# Exploring a nanobody interface with a Streptomyces protein

The target is a bacterial transcriptional activator domain-containing protein from Streptomyces.

Target sequence: MLLDDGDLDAAWREAIGRADDRQLQRLADLSRETRLVDALAVYLRLVGQLKEPTGDRVYERMARLLLDARACHRALGTEEEFTACLAALRTELKRRRKLMSILDRHGL

Starting nanobody (both chains are numbered sequentially): QVQLQESGGGLVQAGGSLRLSCAASGSSGIVFRMGWYRQAPGKQRELLASIFFNDFTNYADSVKDRFTISRDNAKNTVYLQINSLKPEDTAVYYCNSKVLRSYRGLEEYWGQGTQVTVSS

Here is the predicted structure of the unmutated complex.
């Protein structure tokens, strides 16, 4: 999928079921103002896909995606729901001490 | 509007199991969170389990060893497997959905409930 700067609706339709993770994230980043909930859904989906992999790079990427998701929730006025989702993530992944430390350092 | 329909309740002997289902229908935004609650007579409604859009889950301490929440996105259905049932689990079980919409923010929907009765 190629993202262009002209027609986000067409790009979102093409991305469904076909785009790789980097293309999806770029689309979300470009769409925050016009498709805030769709962008949030991408960030959360990408966090979910990082549930199984381990390693510092994965953990830093998960933290950055969570910061993007929080920003979307703040813009929606739903930060309490982000907090609940983050708490569930921390409980399920609590044994990954490096991840917990990385999340702490990002203020998550 | 989103409509939630629970099923799978009934009468079961202590030690038994049930699988509750919650089918979602109607137009919807992004279903951010589905949850199962229960309410026994004279008691407050209590949250039992949640499943979020990114598949992370959370459970009340009282049920985490016996209950499992899961989702089938193809059927727009959320399940609660309830095992090792005790008479204390007797209650009406409710499905709850929190939906994010671009122009409306967060909306919350409730099913009508399904009765679970556990005999000793």
């Amino acid at each position: 999928m190629l993202l262009d700067d002209g027609d986000l609706d067409a790009a979102w339709r093409e991305a469904i079921g076909r785009a790789d993770d980097r293309q999806l994230q770029r689309l979300a980043d470009l769409s925050r103002e016009t498709r805030l909930v769709d962008a949030l859904a991408v960030y959360l989906r990408l966090v979910g896909q990082l549930k199984e992999p381990t390693g510092d790079r994965v953990y830093e990427r998960m933290a950055r995606l969570l910061l993007d998701a929080r920003a979307c929730h703040r813009a929606l006025g739903t930060e309490e729901e982000f907090t609940a989702c983050l708490a569930a993530l921390r409980t399920e992944l609590k044994r990954r001490r490096k991840l917990m430390s990385i999340l702490d350092r990002h203020g998550l | 509007q989103v409509q939630l329909q629970e099923s799978g309740g009934g009468l079961v002997q202590a030690g038994g199991s049930l699988r509750l289902s919650c089918a979602a229908s109607g137009s919807s935004g992004i279903v951010f969170r589905m949850g199962w609650y229960r309410q026994a007579p004279g008691k407050q409604r209590e949250l039992l389990a949640s499943i979020f859009f990114n598949d992370f889950t959370n459970y009340a301490d009282s049920v985490k060893d016996r209950f499992t929440i899961s989702r089938d996105n193809a059927k727009n259905t959320v399940y609660l497997q309830i095992n090792s049932l005790k008479p204390e689990d007797t209650a009406v079980y409710y499905c709850n959905s929190k939906v994010l919409r671009s122009y409306r923010g967060l909306e919350e929907y409730w099913g009508q409930g399904t009765q679970v009765t556990v005999s000793s």

All structures and effects on binding here are computed predictions, not measurements.

## CDR1 and CDR2 against the target's helices

Q: What does F52M+T57R do to the starting nanobody? In CDR2, F52 rests on target A84, C85 and A88, while the backbone of T57 hydrogen-bonds to target E92.

A: Computed binding drops sharply, and the starting design remains the current lead. The variant cannot be placed reliably on the target. Losing a flat ring over small helix residues may be costly, but either replacement could be responsible.

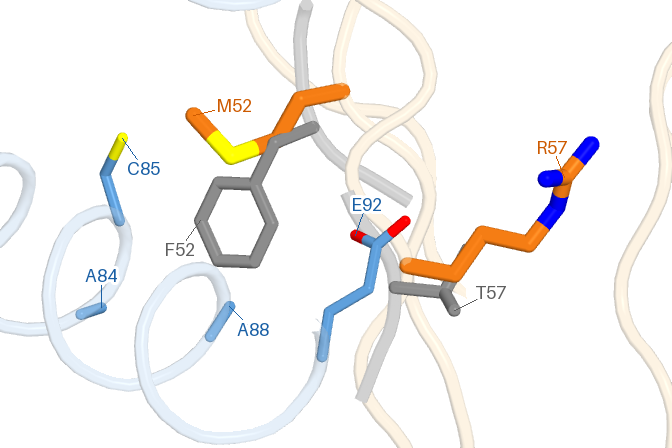
F52M+T57R near target A84, C85, A88 and E92, with old side chains in gray, new ones in orange and target residues in blue. Dashes in these pictures mark polar contacts in a single prediction; the discussion ignores those that don't recur across predictions.

Q: How does F53M+F56Y fare? In CDR2, F53 lies against target A41 and L44, and F56 against target K51, A88, L89, E92 and L93.

A: It ranks about the same and is not kept. M53 and Y56 retain those partners, suggesting that a flexible hydrophobic chain at 53 and a similar ring at 56 can do the same jobs.

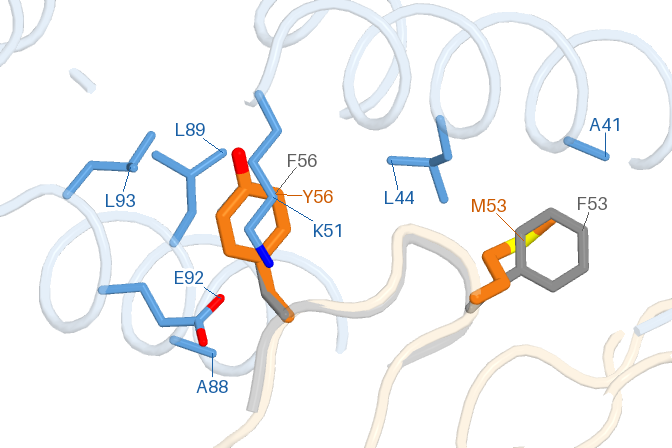
F53M+F56Y among target A41, L44, K51, A88, L89, E92 and L93.

Q: What about I30L+F32V in CDR1? I30 touches target V37 and A41, and F32 meets target L44, H73 and E81.

A: The predicted loss is large, so the current lead stands. No trustworthy binding arrangement emerges. Both replacements are still hydrophobic, which hints that shape or reach matters, though their effects cannot be separated.

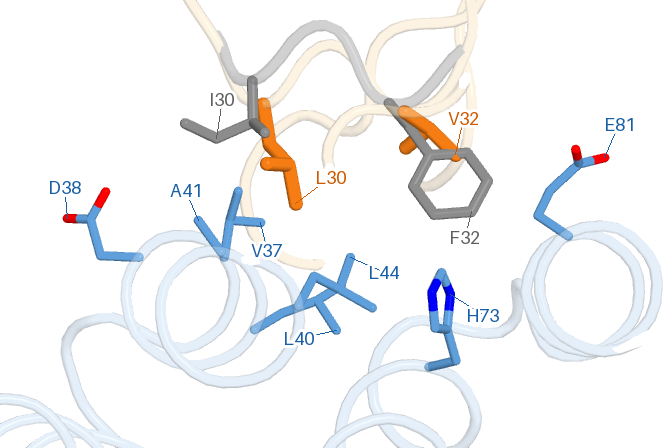
I30L+F32V laid onto the earlier design's pose, near target V37, A41, L44, H73 and E81.

Q: What happens with F32H+S102R? F32 sits against target L44, H73 and E81, while S102 in CDR3 only grazes target V37.

A: Predicted affinity rises, and this variant becomes the current lead. H32 keeps target H73 and E81 but leaves L44. R102 forms salt bridges with target D9 and D38, despite approaching the target's positive R35. Histidine may suit its polar neighbours, and arginine may benefit from the acidic patch, but neither can be credited alone.

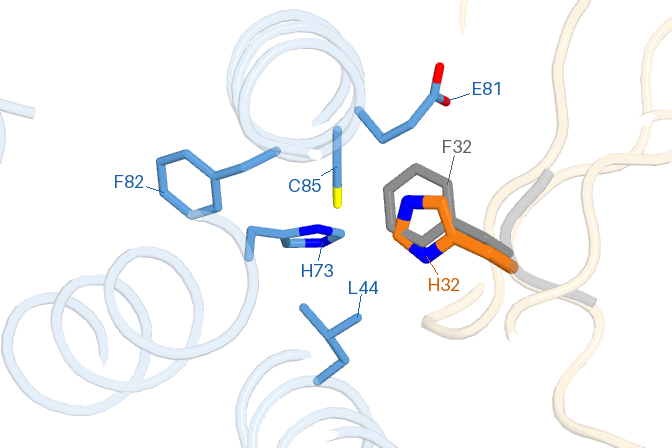
F32H beside target L44, H73, E81, F82 and C85.

Q: What is the effect of F56W? The binder's phenyl ring contacts target K51, A88, L89, E92 and L93.

A: The variant ranks worse, so F56 stays. W56 adds target V47 and C85 but gives up L93. Contacts shift elsewhere too: binder R33 gains a salt bridge to target E81, while binder I30, F53 and N54 lose target V37, A41 and L44, respectively. The larger ring probably nudges the neighbouring loops out of their fit.

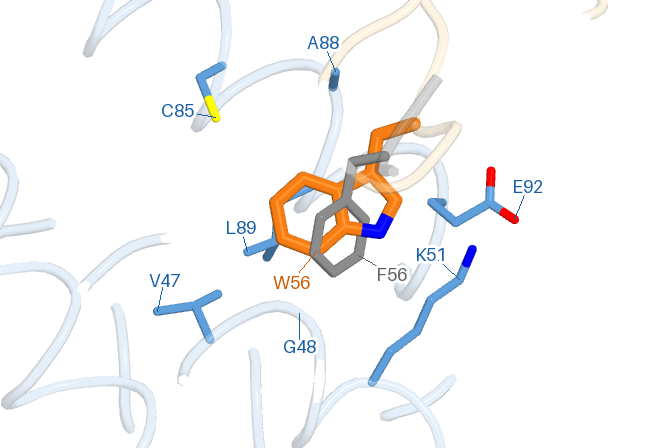
F56W among target V47, K51, C85, A88, L89 and E92.

Q: Does D55E change anything? D55 in CDR2 uses its backbone to hydrogen-bond to target K51.

A: Computed binding holds steady, and D55 is retained. E55 only brushes target K51 and E92, while binder R33 pairs with target E81 and binder F53 reaches target L44. Those additions may offset the missing hydrogen bond.

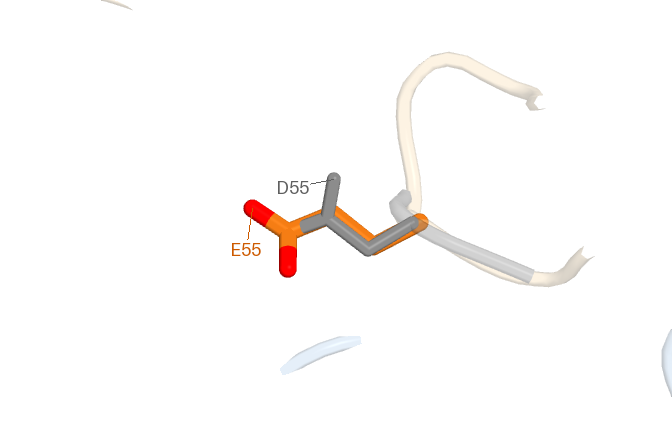
D55E, with no target residue close enough to be drawn.

Q: How does H32Q+N54V compare? H32 leans on target H73 and E81, and N54 in CDR2 on target L44.

A: It ranks level with the current lead and is set aside. Q32 makes only faint contact, V54 stays on target L44, and binder T57 loses its hydrogen bond to target E92. Binder R33 and F53 again pick up target E81 and L44, so small changes may cancel.

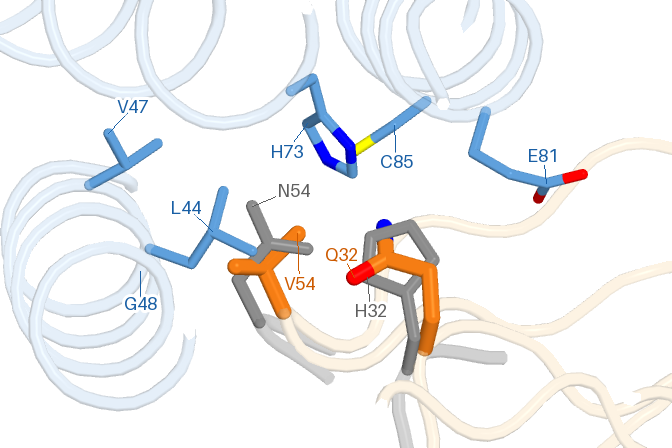
H32Q+N54V near target L44, V47, G48, H73, E81 and C85.

Q: What follows from R33I? In the current lead, this CDR1 arginine makes only marginal contact with target E81.

A: Predicted affinity falls steeply, and R33 stays. The variant has no dependable pose, and so light a contact does not explain the loss. R33 does form a salt bridge with target E81 in several other variants, so its charge may matter, or it may support the loop's shape.

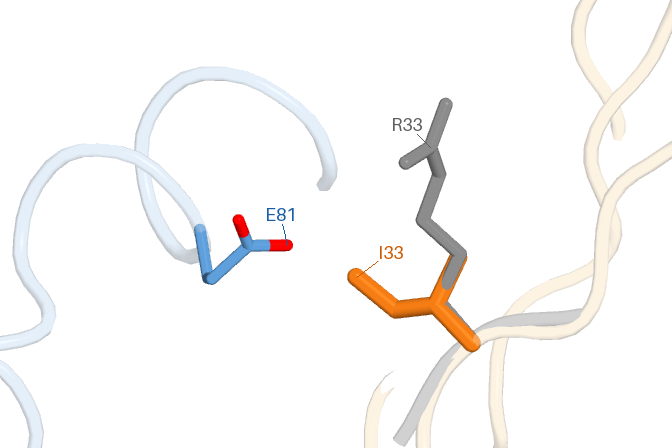
R33I laid onto the earlier design's pose, beside target E81.

## CDR2 position 56 and the CDR3 loop

Q: What does F56V do? F56 spans target L89 and L93, along with K51, A88 and E92.

A: Computed binding goes down, and the replacement is dropped. V56 reaches only target A88 and L89, although binder F53 gains target R45. Valine is hydrophobic but seems too short to cover this patch.

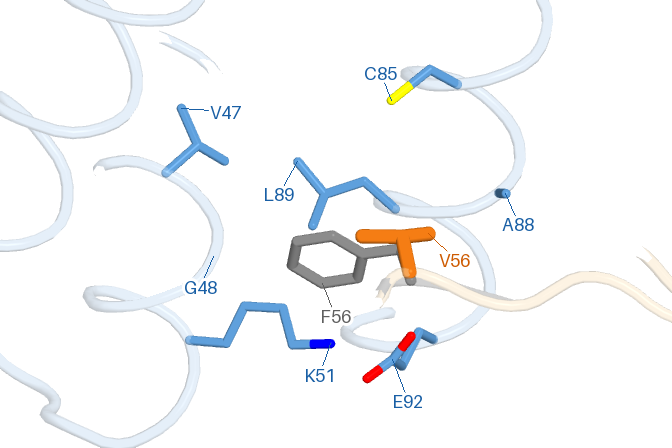
F56V among target V47, K51, C85, A88, L89 and E92.

Q: What about Y103N in CDR3? The tyrosine just skims target D5.

A: The ranking is essentially unchanged, and Y103 remains. N103 makes no consistent target contact, suggesting that this position contributes little directly.

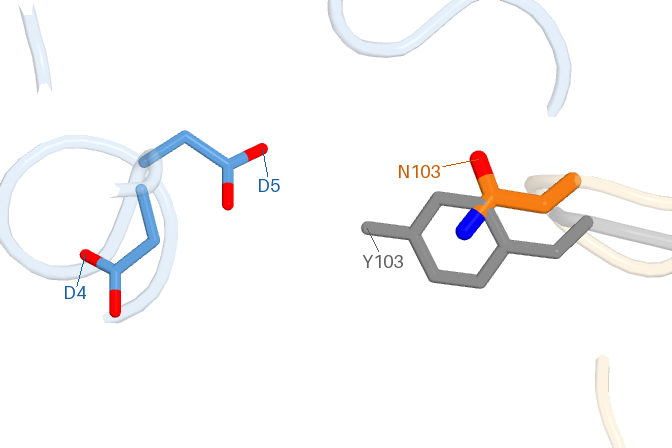
Y103N near target D4 and D5.

Q: How does F56L fare? It replaces the ring that lies on target K51, A88, L89, E92 and L93.

A: This is a predicted loss, so F56 is kept. L56 holds only target K51 and L89, and binder H32, N54 and T57 lose their respective contacts with target H73, L44 and E92. Taken with the valine, tryptophan and tyrosine variants, this points to a need for a flat ring of about phenylalanine's size.

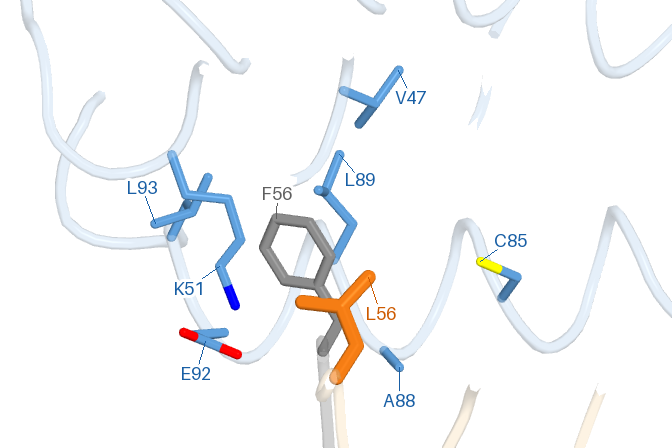
F56L among target K51, A88, L89, E92 and L93.

Q: What happens with L100E? This CDR3 leucine rests against target V37.

A: The variant ranks worse and is not carried forward. E100 touches target V37, L76 and T78 and hydrogen-bonds to T78, while binder V2 and I30 gain contacts elsewhere. A longer contact list can mislead: taking a charged group out of water and placing it beside hydrophobic residues probably costs more than the hydrogen bond repays.

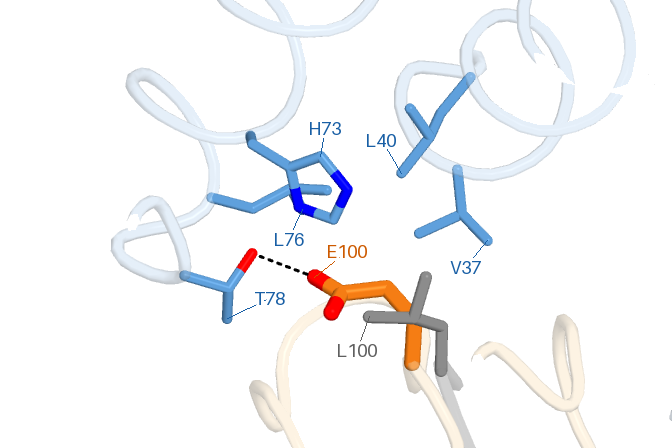
L100E beside target V37, L40, H73, L76 and T78.

Q: What is the effect of R102K+L106R in CDR3? R102 pairs with target D9 and D38 near R35, and L106 sits on target T78 and E81.

A: Predicted affinity hardly moves, leaving the current lead in place. K102 loses the salt bridges and only grazes target T34, R35 and V37. R106 bridges to target E80 and E81, while binder K98 loses its own bridge to E81. Charge pairs seem to be traded with no net benefit.

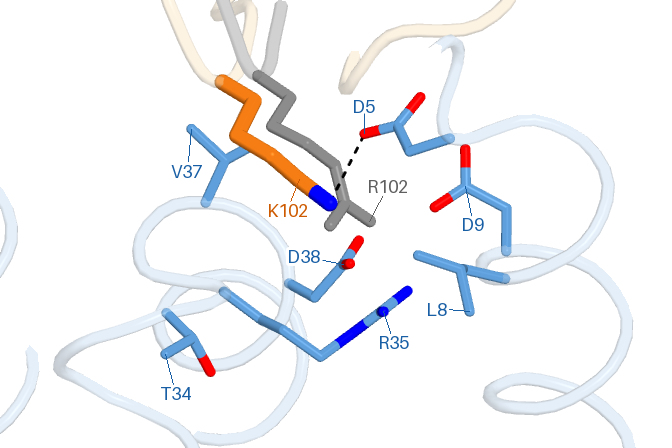
R102K near target D9, T34, R35, V37 and D38.

## CDR2 between target E92 and L44

Q: Does T57I make a difference? The backbone of binder T57 hydrogen-bonds to target E92.

A: Computed binding is about the same, and T57 stays. I57 makes only light contact with target A88 and E92, so neither the threonine hydroxyl nor that backbone bond appears essential.

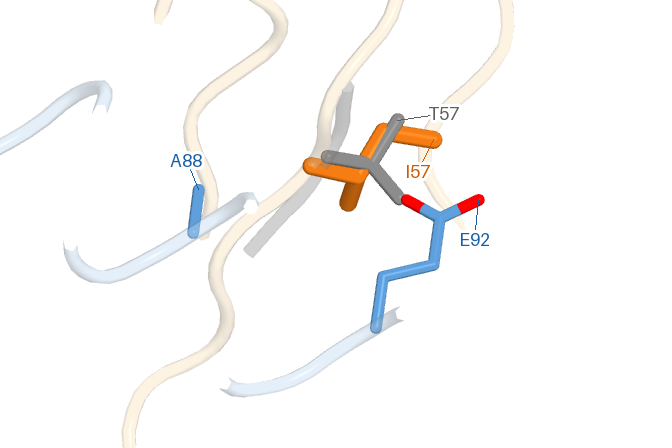
T57I beside target A88 and E92.

Q: What does F53L do? In the current lead, F53 rests on target A41.

A: Computed binding goes up, and L53 joins H32 and R102 in the current lead. It contacts both target A41 and L44. A compact, branched side chain may settle against this helix more easily than a ring. Methionine reached the same residues without a predicted gain, though alongside F56Y in the starting design, so detailed fit or context probably matters.

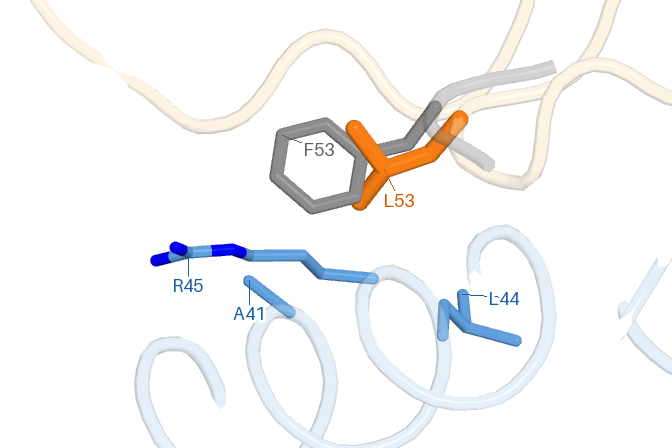
F53L beside target A41, L44 and R45.

Q: How does N54D+Y103R compare? N54 touches target L44, while Y103 now has no lasting target contact.

A: It ranks far worse and is discarded. No reliable complex is predicted. A negative charge beside the target's hydrophobic L44 is a plausible cause, especially as position 103 tolerated asparagine, but arginine there could also be to blame.

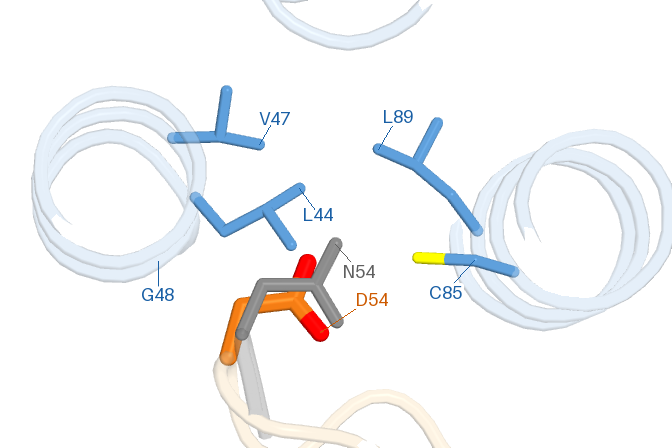
N54D laid onto the earlier design's pose, near target L44, V47, G48, C85 and L89.

Q: What happens with N54W? The binder's asparagine lies against target L44.

A: Predicted affinity falls, and the current lead is unchanged. W54 spreads over target L44, V47, G48 and L89, hydrogen-bonds to the L44 backbone, and bonds through its own backbone to K51. Binder I30 and L53 gain contacts, but L53 leaves target A41, and binder D55 and T57 lose their backbone hydrogen bonds. The bulky ring likely makes room by displacing the rest of CDR2.

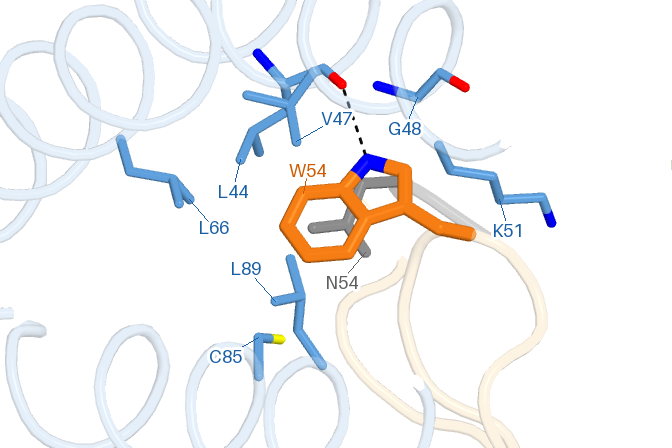
N54W among target L44, V47, G48, K51, C85 and L89.

Q: What about N54T? It replaces the same asparagine next to target L44.

A: The result is a predicted gain, and T54 enters the current lead. It keeps target L44 and adds V47 and C85. Threonine's methyl group may fill this small hydrophobic space without crowding the loop. Similarly shaped valine gave no predicted gain, so the hydroxyl may help too, although that variant also carried H32Q and lacked F53L.

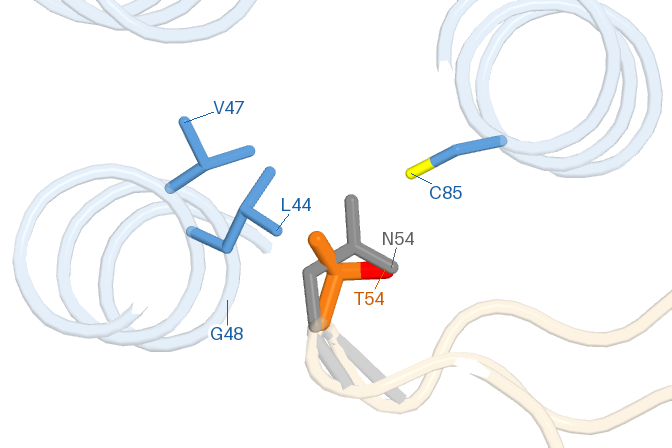
N54T beside target L44, V47, G48 and C85.

## The whole interface

The best design overall carries F32H+F53L+N54T+S102R. It ranks far better than the starting nanobody, and its interface is predicted with confidence.

Final sequence: QVQLQESGGGLVQAGGSLRLSCAASGSSGIVHRMGWYRQAPGKQRELLASIFLTDFTNYADSVKDRFTISRDNAKNTVYLQINSLKPEDTAVYYCNSKVLRRYRGLEEYWGQGTQVTVSS

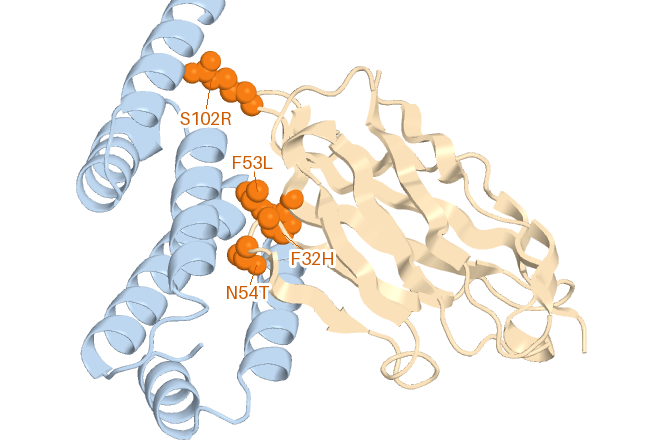
The whole final complex, with the target in pale blue, the binder in pale orange and side chains that differ from the start as orange spheres.

## What this target wants from a binder

The predictions favor a CDR2 that fits closely over the target's helices. Binder position 56 prefers a phenylalanine-sized ring across target K51, A88, L89, E92 and L93. Leucine suits position 53 against target A41, L44 and R45, and compact, uncharged threonine suits 54 against target L44, V47 and C85. Binder F52 and I30 extend the hydrophobic contact and look worth keeping, although each was only replaced as part of a pair. Binder L100 is best left nonpolar beside target V37.

Around this core, the predictions favor polar and positive side chains facing the target's acidic residues. In the final model, binder H32 hydrogen-bonds to target H73 and touches E81, binder K98 pairs with target E81, and binder R102 pairs with target D9. The evidence for H32 and R102 is joint. Binder R33 is worth preserving despite its faint contact, while positions 55, 57 and 103 each tolerate the single replacement tried.

The predictions argue against tryptophan at binder positions 54 and 56, smaller aliphatic side chains at 56, and negative charge at 100 and possibly 54. On this surface, matching size and polarity appears to matter more than simply adding contacts.